Engineer: The target is a hydrogenase maturation protease from the DPANN group.

Target sequence: MIYVVSIKKKKKILVFGNPLLEFDSLPLRLLPRLRKAFPEVEFKEIDSAEDLEKEGRNLLILDSADGIKKTVVAKSIEGLEAGKLFTLHDFGLAHYLKLLKKAGLVDSVRIFCVPKNAGEEKAFRELRALLKRC

Starting minibinder: RIRFDGENSEEIERELEDIVGRLFRLARRLYRQGKISRRQYFRLVIDLAEMLLEDDTVELPRRLRRMIRRVKRRARRQ

Folding the sequences together gives this model.
């Protein structure tokens, strides 16, 4: 008999590359270290917002962002849009997520944003700390 | 507020048209897959059109805005 199921950690994190920055894809470069540090987490690489409705109702996303000095977590789509340079990738993703939320297919979205120009070691340490708190 | 301006606008406009098209196709796909009802589908199309027309983060090309308004009008008649 399963009495109580406690889920203490994130099971799947969707890792976005920014197609407009073909040479520097910091989230993708961090994956080997992230998989080693969090072996129980599935880090799934995605290259577009297509089929996001198949990824569950509580979405965890790792992406890069301009205009930030350190890794942050955006707890909403609106937080992703505020106060930074906005790419066509970000525009498409934001509206896709808004549509899924309006359709009742997504309950929550959390987006971990690493600075596009950060060093890998600093970004990894910051992201590891944020992920441990989840 | 951030908007896309610049001399590479033809590529940006083409990409915006593709993104918008994919968003409406998503709504249709959800309906055809039985994940939303017909009534929910047309409501979603209207909501999507309103979100795109009212979104200040990107200024959509005039031609694309006209298309979105037409789609909204047709969805309201359903």
């Amino acid at each position: 008999m399963i009495y109580v199921v406690s889920i203490k950690k994130k099971k799947k994190i969707l890792v976005f590359g920014n197609p407009l920055l073909e040479f520097d894809s910091l989230p993708l470069r961090l994956l080997p270290r992230l998989r080693k540090a969090f072996p129980e987490v599935e880090f799934k690489e995605i290259d577009s917002a297509e089929d996001l409705e198949k990824e569950g109702r509580n979405l965890l996303i790792l992406d890069s962002a301009d205009g930030i000095k350190k890794t942050v977590v955006a707890k909403s789509i609106e937080g992703l849009e505020a106060g930074k340079l906005f790419t066509l990738h970000d525009f498409g993703l934001a509206h896709y997520l808004k549509l899924l939320k309006k359709a009742g297919l997504v309950d929550s979205v959390r987006i971990f944003c690493v600075p596009k120009n950060a060093g890998e070691e600093k970004a990894f340490r910051e992201l590891r700390a944020l992920l441990k708190r989840c | 507020r951030i908007r896309f301006d610049g001399e590479n606008s033809e590529e940006i406009e083409r990409e915006l048209e593709d993104i918008v098209g994919r968003l409406f196709r998503l709504a249709r796909r959800l309906y055809r897959q039985g994940k939303i009802s017909r009534r929910q589908y047309f409501r979603l199309v209207i909501d999507l059109a309103e979100m795109l027309l009212e979104d200040d983060t990107v200024e959509l090309p005039r031609r694309l805005r006209r298309m979105i308004r037409r789609v909204k009008r047709r969805a309201r008649r359903q």

Analyst: All structures here are computed models, and the binding outcomes are predicted from them rather than measured.

Engineer: What does I2T+I19L+L30N+D47A do to the binder? I2 rests on target F86, I19 on target L88 and F91, L30 on target E53 and L105, and D47 on target K102.

Analyst: It gives a large predicted loss, so the starting design remains the reference. The variant cannot be placed reliably on the target. Making I2 and L30 polar may remove hydrophobic packing, but no change is isolated.

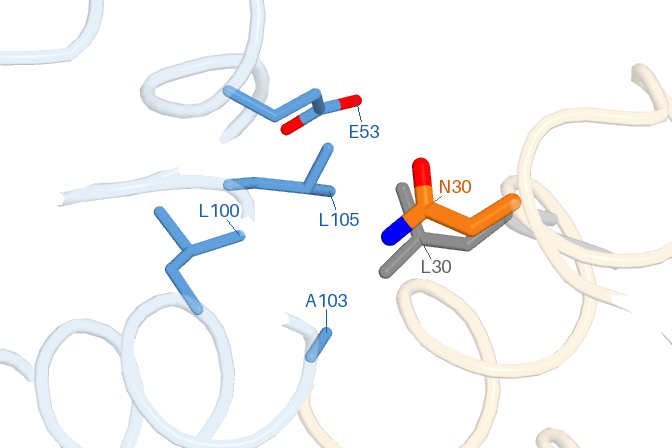
L30N, overlaid on the reference pose, with the old side chain gray, the new one orange, and target E53, L100, A103 and L105 blue. These views use one predicted model apiece and draw its polar contacts as dashes; the text goes by what most predictions agree on, which may be fewer bonds.

Engineer: And L60Y? This binder loop leucine only grazes target F91.

Analyst: Predicted binding is improved, and this becomes the reference. Y60 packs against F91, probably because its larger aromatic side chain reaches the target's ring more fully. Elsewhere, binder R22 gains a salt bridge to target E50, while binder L16 loses target L88.

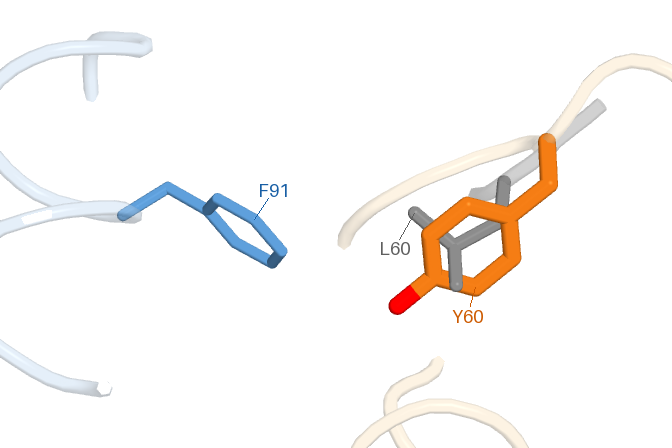
L60Y beside target F91.

Engineer: What about E15M+L16A in the binder's first helix? E15 lies against target L88, and L16 against target F91.

Analyst: The pair is predicted to be strongly deleterious, and no dependable binding arrangement emerges. Alanine may be too short to cover F91, although E15M could also contribute.

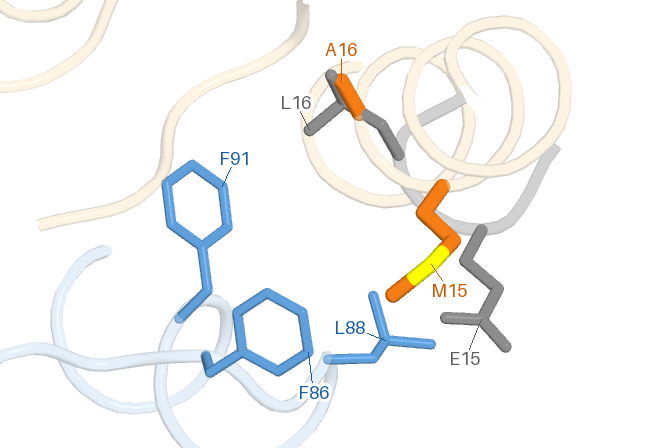
E15M+L16A with target F86, L88 and F91.

Engineer: How does R1P+L16V fare? Binder R1 brushes target F86, and L16 sits on target F91.

Analyst: It is predicted to bind worse. P1 has no lasting contact, and V16 leaves F91 and only skims target L88. Valine may lack leucine's reach, but its effect cannot be separated from the proline's.

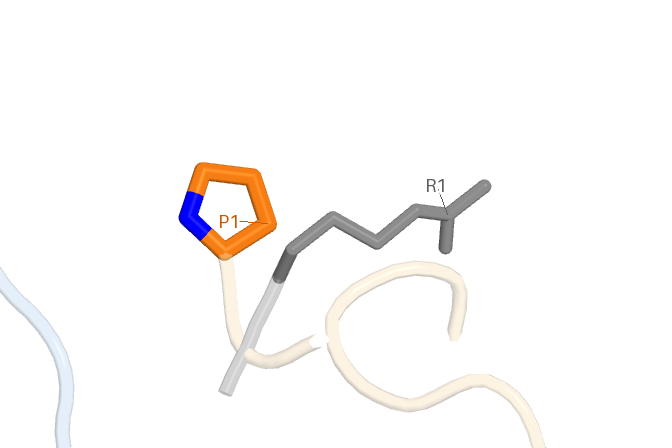
R1P, with no target residue near enough to draw.

Engineer: What happens with L16Q+R29K+L30K+L48W? Binder L16 meets target F91, L30 target E53 and L105, and L48 target L99. Binder R29 hydrogen-bonds to the target's E50 backbone and forms a salt bridge with its E53.

Analyst: Predicted binding is greatly reduced, and the complex is too uncertain to show new contacts. Replacing two packing leucines with polar residues is a plausible cause, as is crowding by tryptophan.

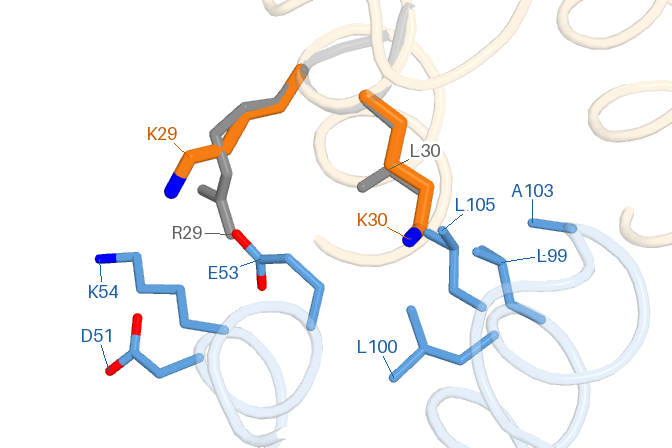
R29K+L30K, overlaid on the reference pose, near target D51, E53, L99 and L105.

Engineer: And L16F alone, replacing that same leucine on target F91?

Analyst: It is expected to be a weaker binder. F16 touches both target L88 and F91, but binder L44 loses target A103, binder L48 loses target L99, and binder D55 loses its hydrogen bond to target H95. The bulkier ring may shift the binder, so a local gain costs contacts elsewhere.

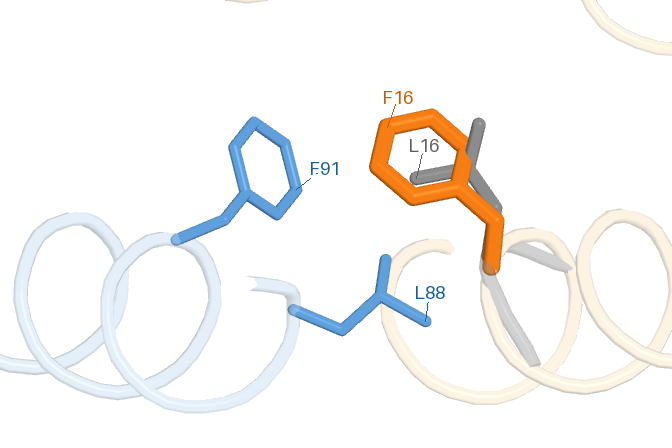
L16F with target L88 and F91.

Engineer: What about D55E+T57N, in the loop after the binder's second helix? D55 hydrogen-bonds to target H95, and T57 lightly touches target F86.

Analyst: That is a predicted gain, and both changes join the reference. E55 keeps the hydrogen bond and lies against target F91 and H95, despite approaching the like charge of target E81. N57 settles onto F86, and binder L16 regains target L88. Glutamate's extra methylene may help the loop pack, but either change could be responsible.

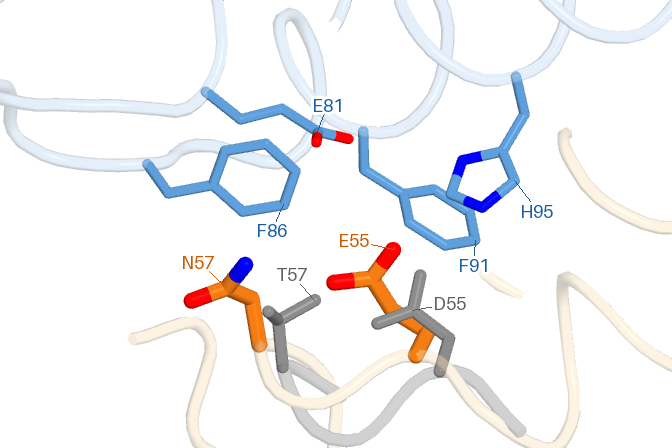
D55E+T57N with target E81, F86, F91 and H95.

Engineer: How about R1F+E15V+L26V+D47E? Binder R1 skims target L85 and F86, E15 contacts target L88, L26 target Y96 and L99, and D47 target K102.

Analyst: This variant is predicted to bind far worse. V15, V26 and E47 keep the same partners, and F1 grazes only L85. Binder R29 loses a salt bridge to target E50, and binder E55 stops packing against target H95. These modest shifts don't readily explain so large a loss.

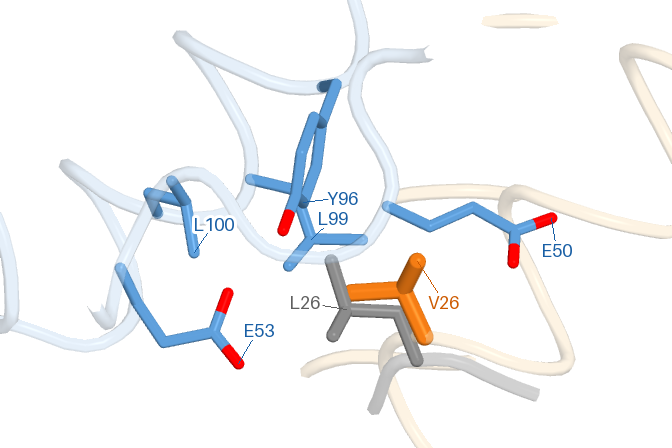
L26V with target E50, E53, Y96, L99 and L100.

Engineer: And D5G+L26F+A27L+R28E? Binder L26 lies on target Y96 and L99, A27 just reaches L99, and binder D5 and R28 have no stable target contact.

Analyst: The set is predicted to be beneficial, and all four changes enter the reference. F26 keeps both partners and adds target L100, L27 packs against L99, and G5 and E28 remain off the interface. Binder E55 loses its hydrogen bond to target H95. Fuller coverage of the hydrophobic patch around L99 probably explains the gain, though no single change can take credit.

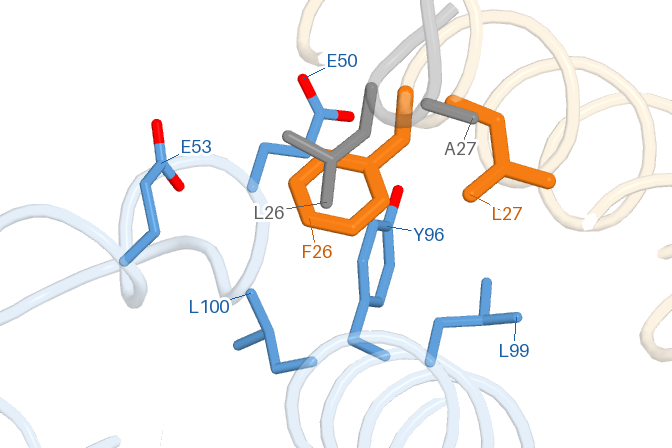
L26F+A27L with target E50, E53, Y96, L99 and L100.

Engineer: What does N8G+Y41L do? Neither binder residue consistently touches the target.

Analyst: Predicted binding is essentially unchanged, so the reference stays. G8 in the loop and L41 in the second helix also lack steady contacts, which likely explains their small effect.

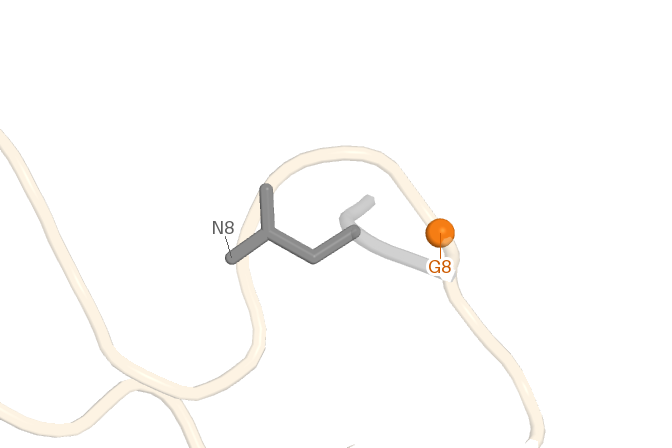
N8G, with no target residue within drawing range.

Engineer: And L23F? This leucine in the binder's first helix sits against target H95 and Y96.

Analyst: It is predicted to be neutral and is not kept. F23 adds target F91 and G92 to those partners, while binder I19 loses target L88. The gains and the loss may offset each other.

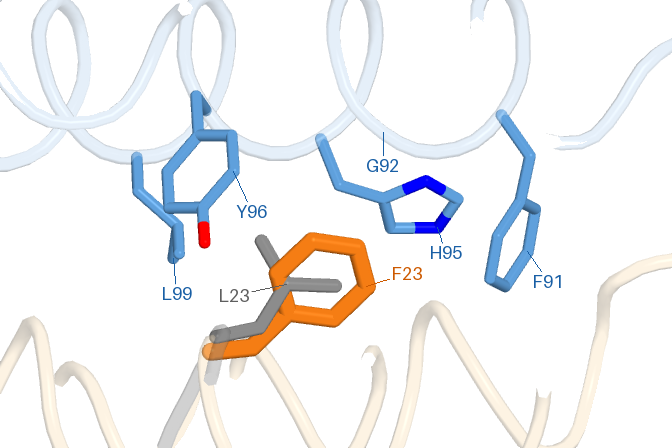
L23F with target F91, G92, H95, Y96 and L99.

Engineer: What about Y31E? Binder Y31 is on the same helix, without a regular target partner.

Analyst: The variant is predicted to bind about equally well. E31 finds no partner either, so the added charge probably matters little to the interface.

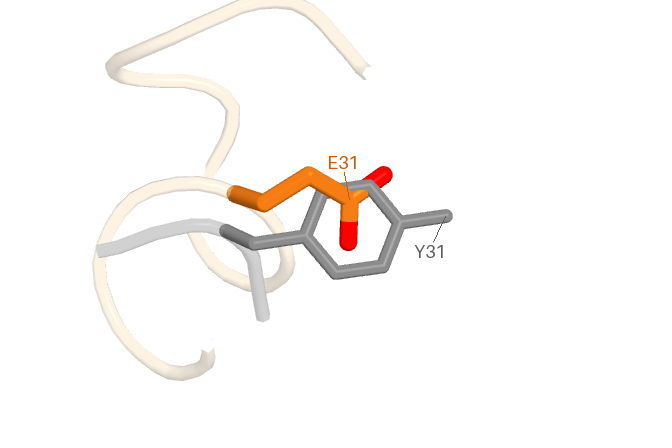
Y31E, with no target residue close enough to show.

Engineer: How does V58L fare? This binder loop valine rests on target F91.

Analyst: There is no clear predicted gain or loss. L58 also reaches target L88, and binder E55 is no longer close to target E81. Both look favorable, but valine may already cover this spot adequately, and it stays.

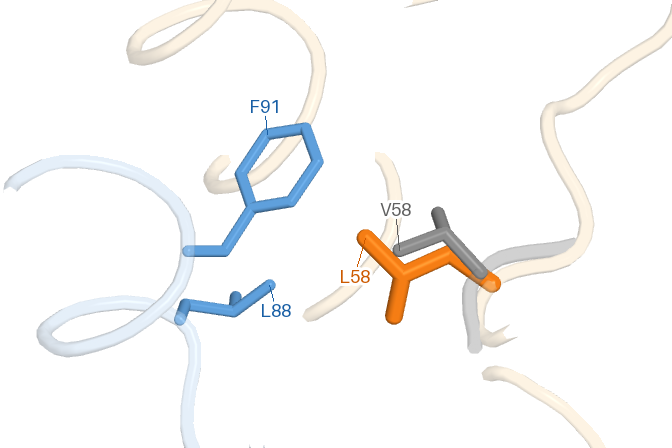
V58L with target L88 and F91.

Engineer: And E7P+Y31E? Neither binder position holds a contact with the target.

Analyst: The pair is predicted to be neutral. P7 and E31 stay off the interface, and the loop appears to tolerate proline's restricted backbone.

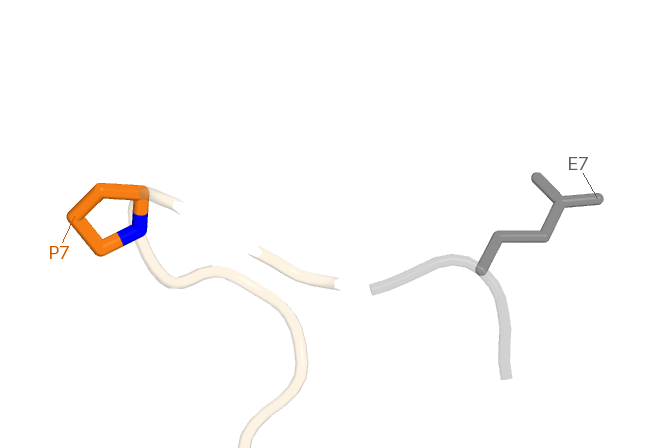
E7P, with the reference binder overlaid on the new pose and no target residue in range.

Engineer: What about E13I+R74E, in the binder's first and third helices? Neither residue steadily meets the target.

Analyst: It is expected to be a comparable binder. I13 and E74 make no lasting contacts, suggesting that added hydrophobicity or a reversed charge does little away from the interface.

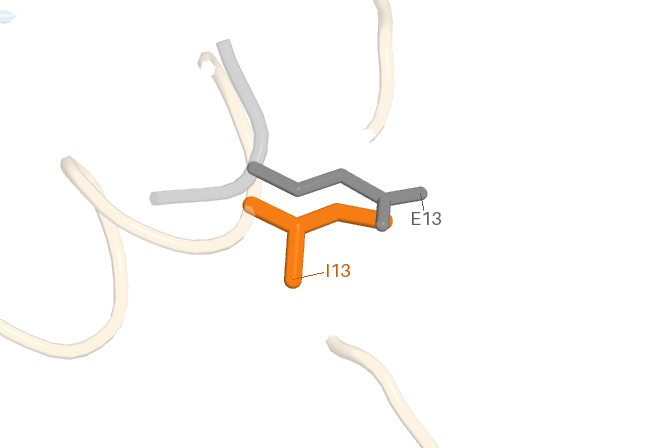
E13I, with no target residue near enough to appear.

Engineer: And N8G alone, at that binder loop position without a target partner?

Analyst: Predicted binding is about the same. G8 gains no contact, and glycine's extra flexibility seems unimportant here.

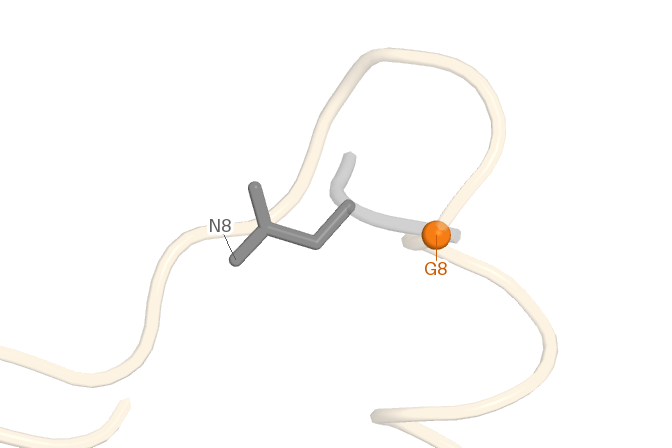
N8G, with the reference binder overlaid on the new pose and no target residue close enough to draw.

Engineer: What does E55S+N57T do? Binder E55 lies on target F91 near target E81, while binder N57 now has no stable contact.

Analyst: It is predicted to be neutral, so the reference stands. S55 and T57 each only brush F91. Relief of charge repulsion may balance the lost packing.

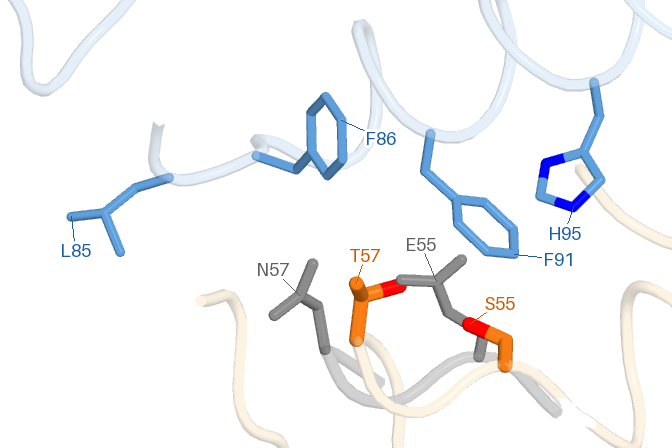
E55S+N57T with target L85, F86, F91 and H95.

Engineer: Which design is best overall?

Analyst: The one carrying D5G+L26F+A27L+R28E+D55E+T57N+L60Y. It is predicted to bind far better than the starting design, and its interface is modeled with confidence.

Final sequence: RIRFGGENSEEIERELEDIVGRLFRFLERLYRQGKISRRQYFRLVIDLAEMLLEEDNVEYPRRLRRMIRRVKRRARRQ

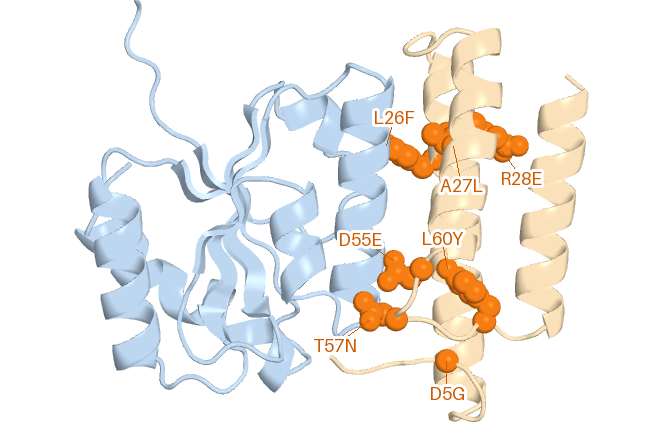
The final complex, with the target pale blue, the binder pale orange, and side chains that differ from the start as orange spheres.

Engineer: What does this target want from a binder?

Analyst: The predictions favor hydrophobic coverage of two neighboring patches. Around target L88 and F91, the binder supplies F4, L16, I19, L52, V58 and Y60, with tyrosine at 60 the only gain traced to a single change. Around target H95, Y96, L99 and L100, it supplies L23, F26, L27, L48 and M51; an aromatic at 26 and leucine at 27 are favored as part of a group.

At the rim, binder R22 and R29 offer positive charges to target E50 and D51, while binder L30 covers target E53 and L105. Binder positions 23 and 58 accept larger hydrophobic residues, 55 and 57 accept small polar ones, and variants confined to positions off the interface make little predicted difference.

The predictions argue for keeping leucine at binder position 16: phenylalanine alone is deleterious, and every variant with a smaller or polar residue there also loses. They also caution against a polar residue at 30 or replacing binder E15, although that evidence comes only from combined changes.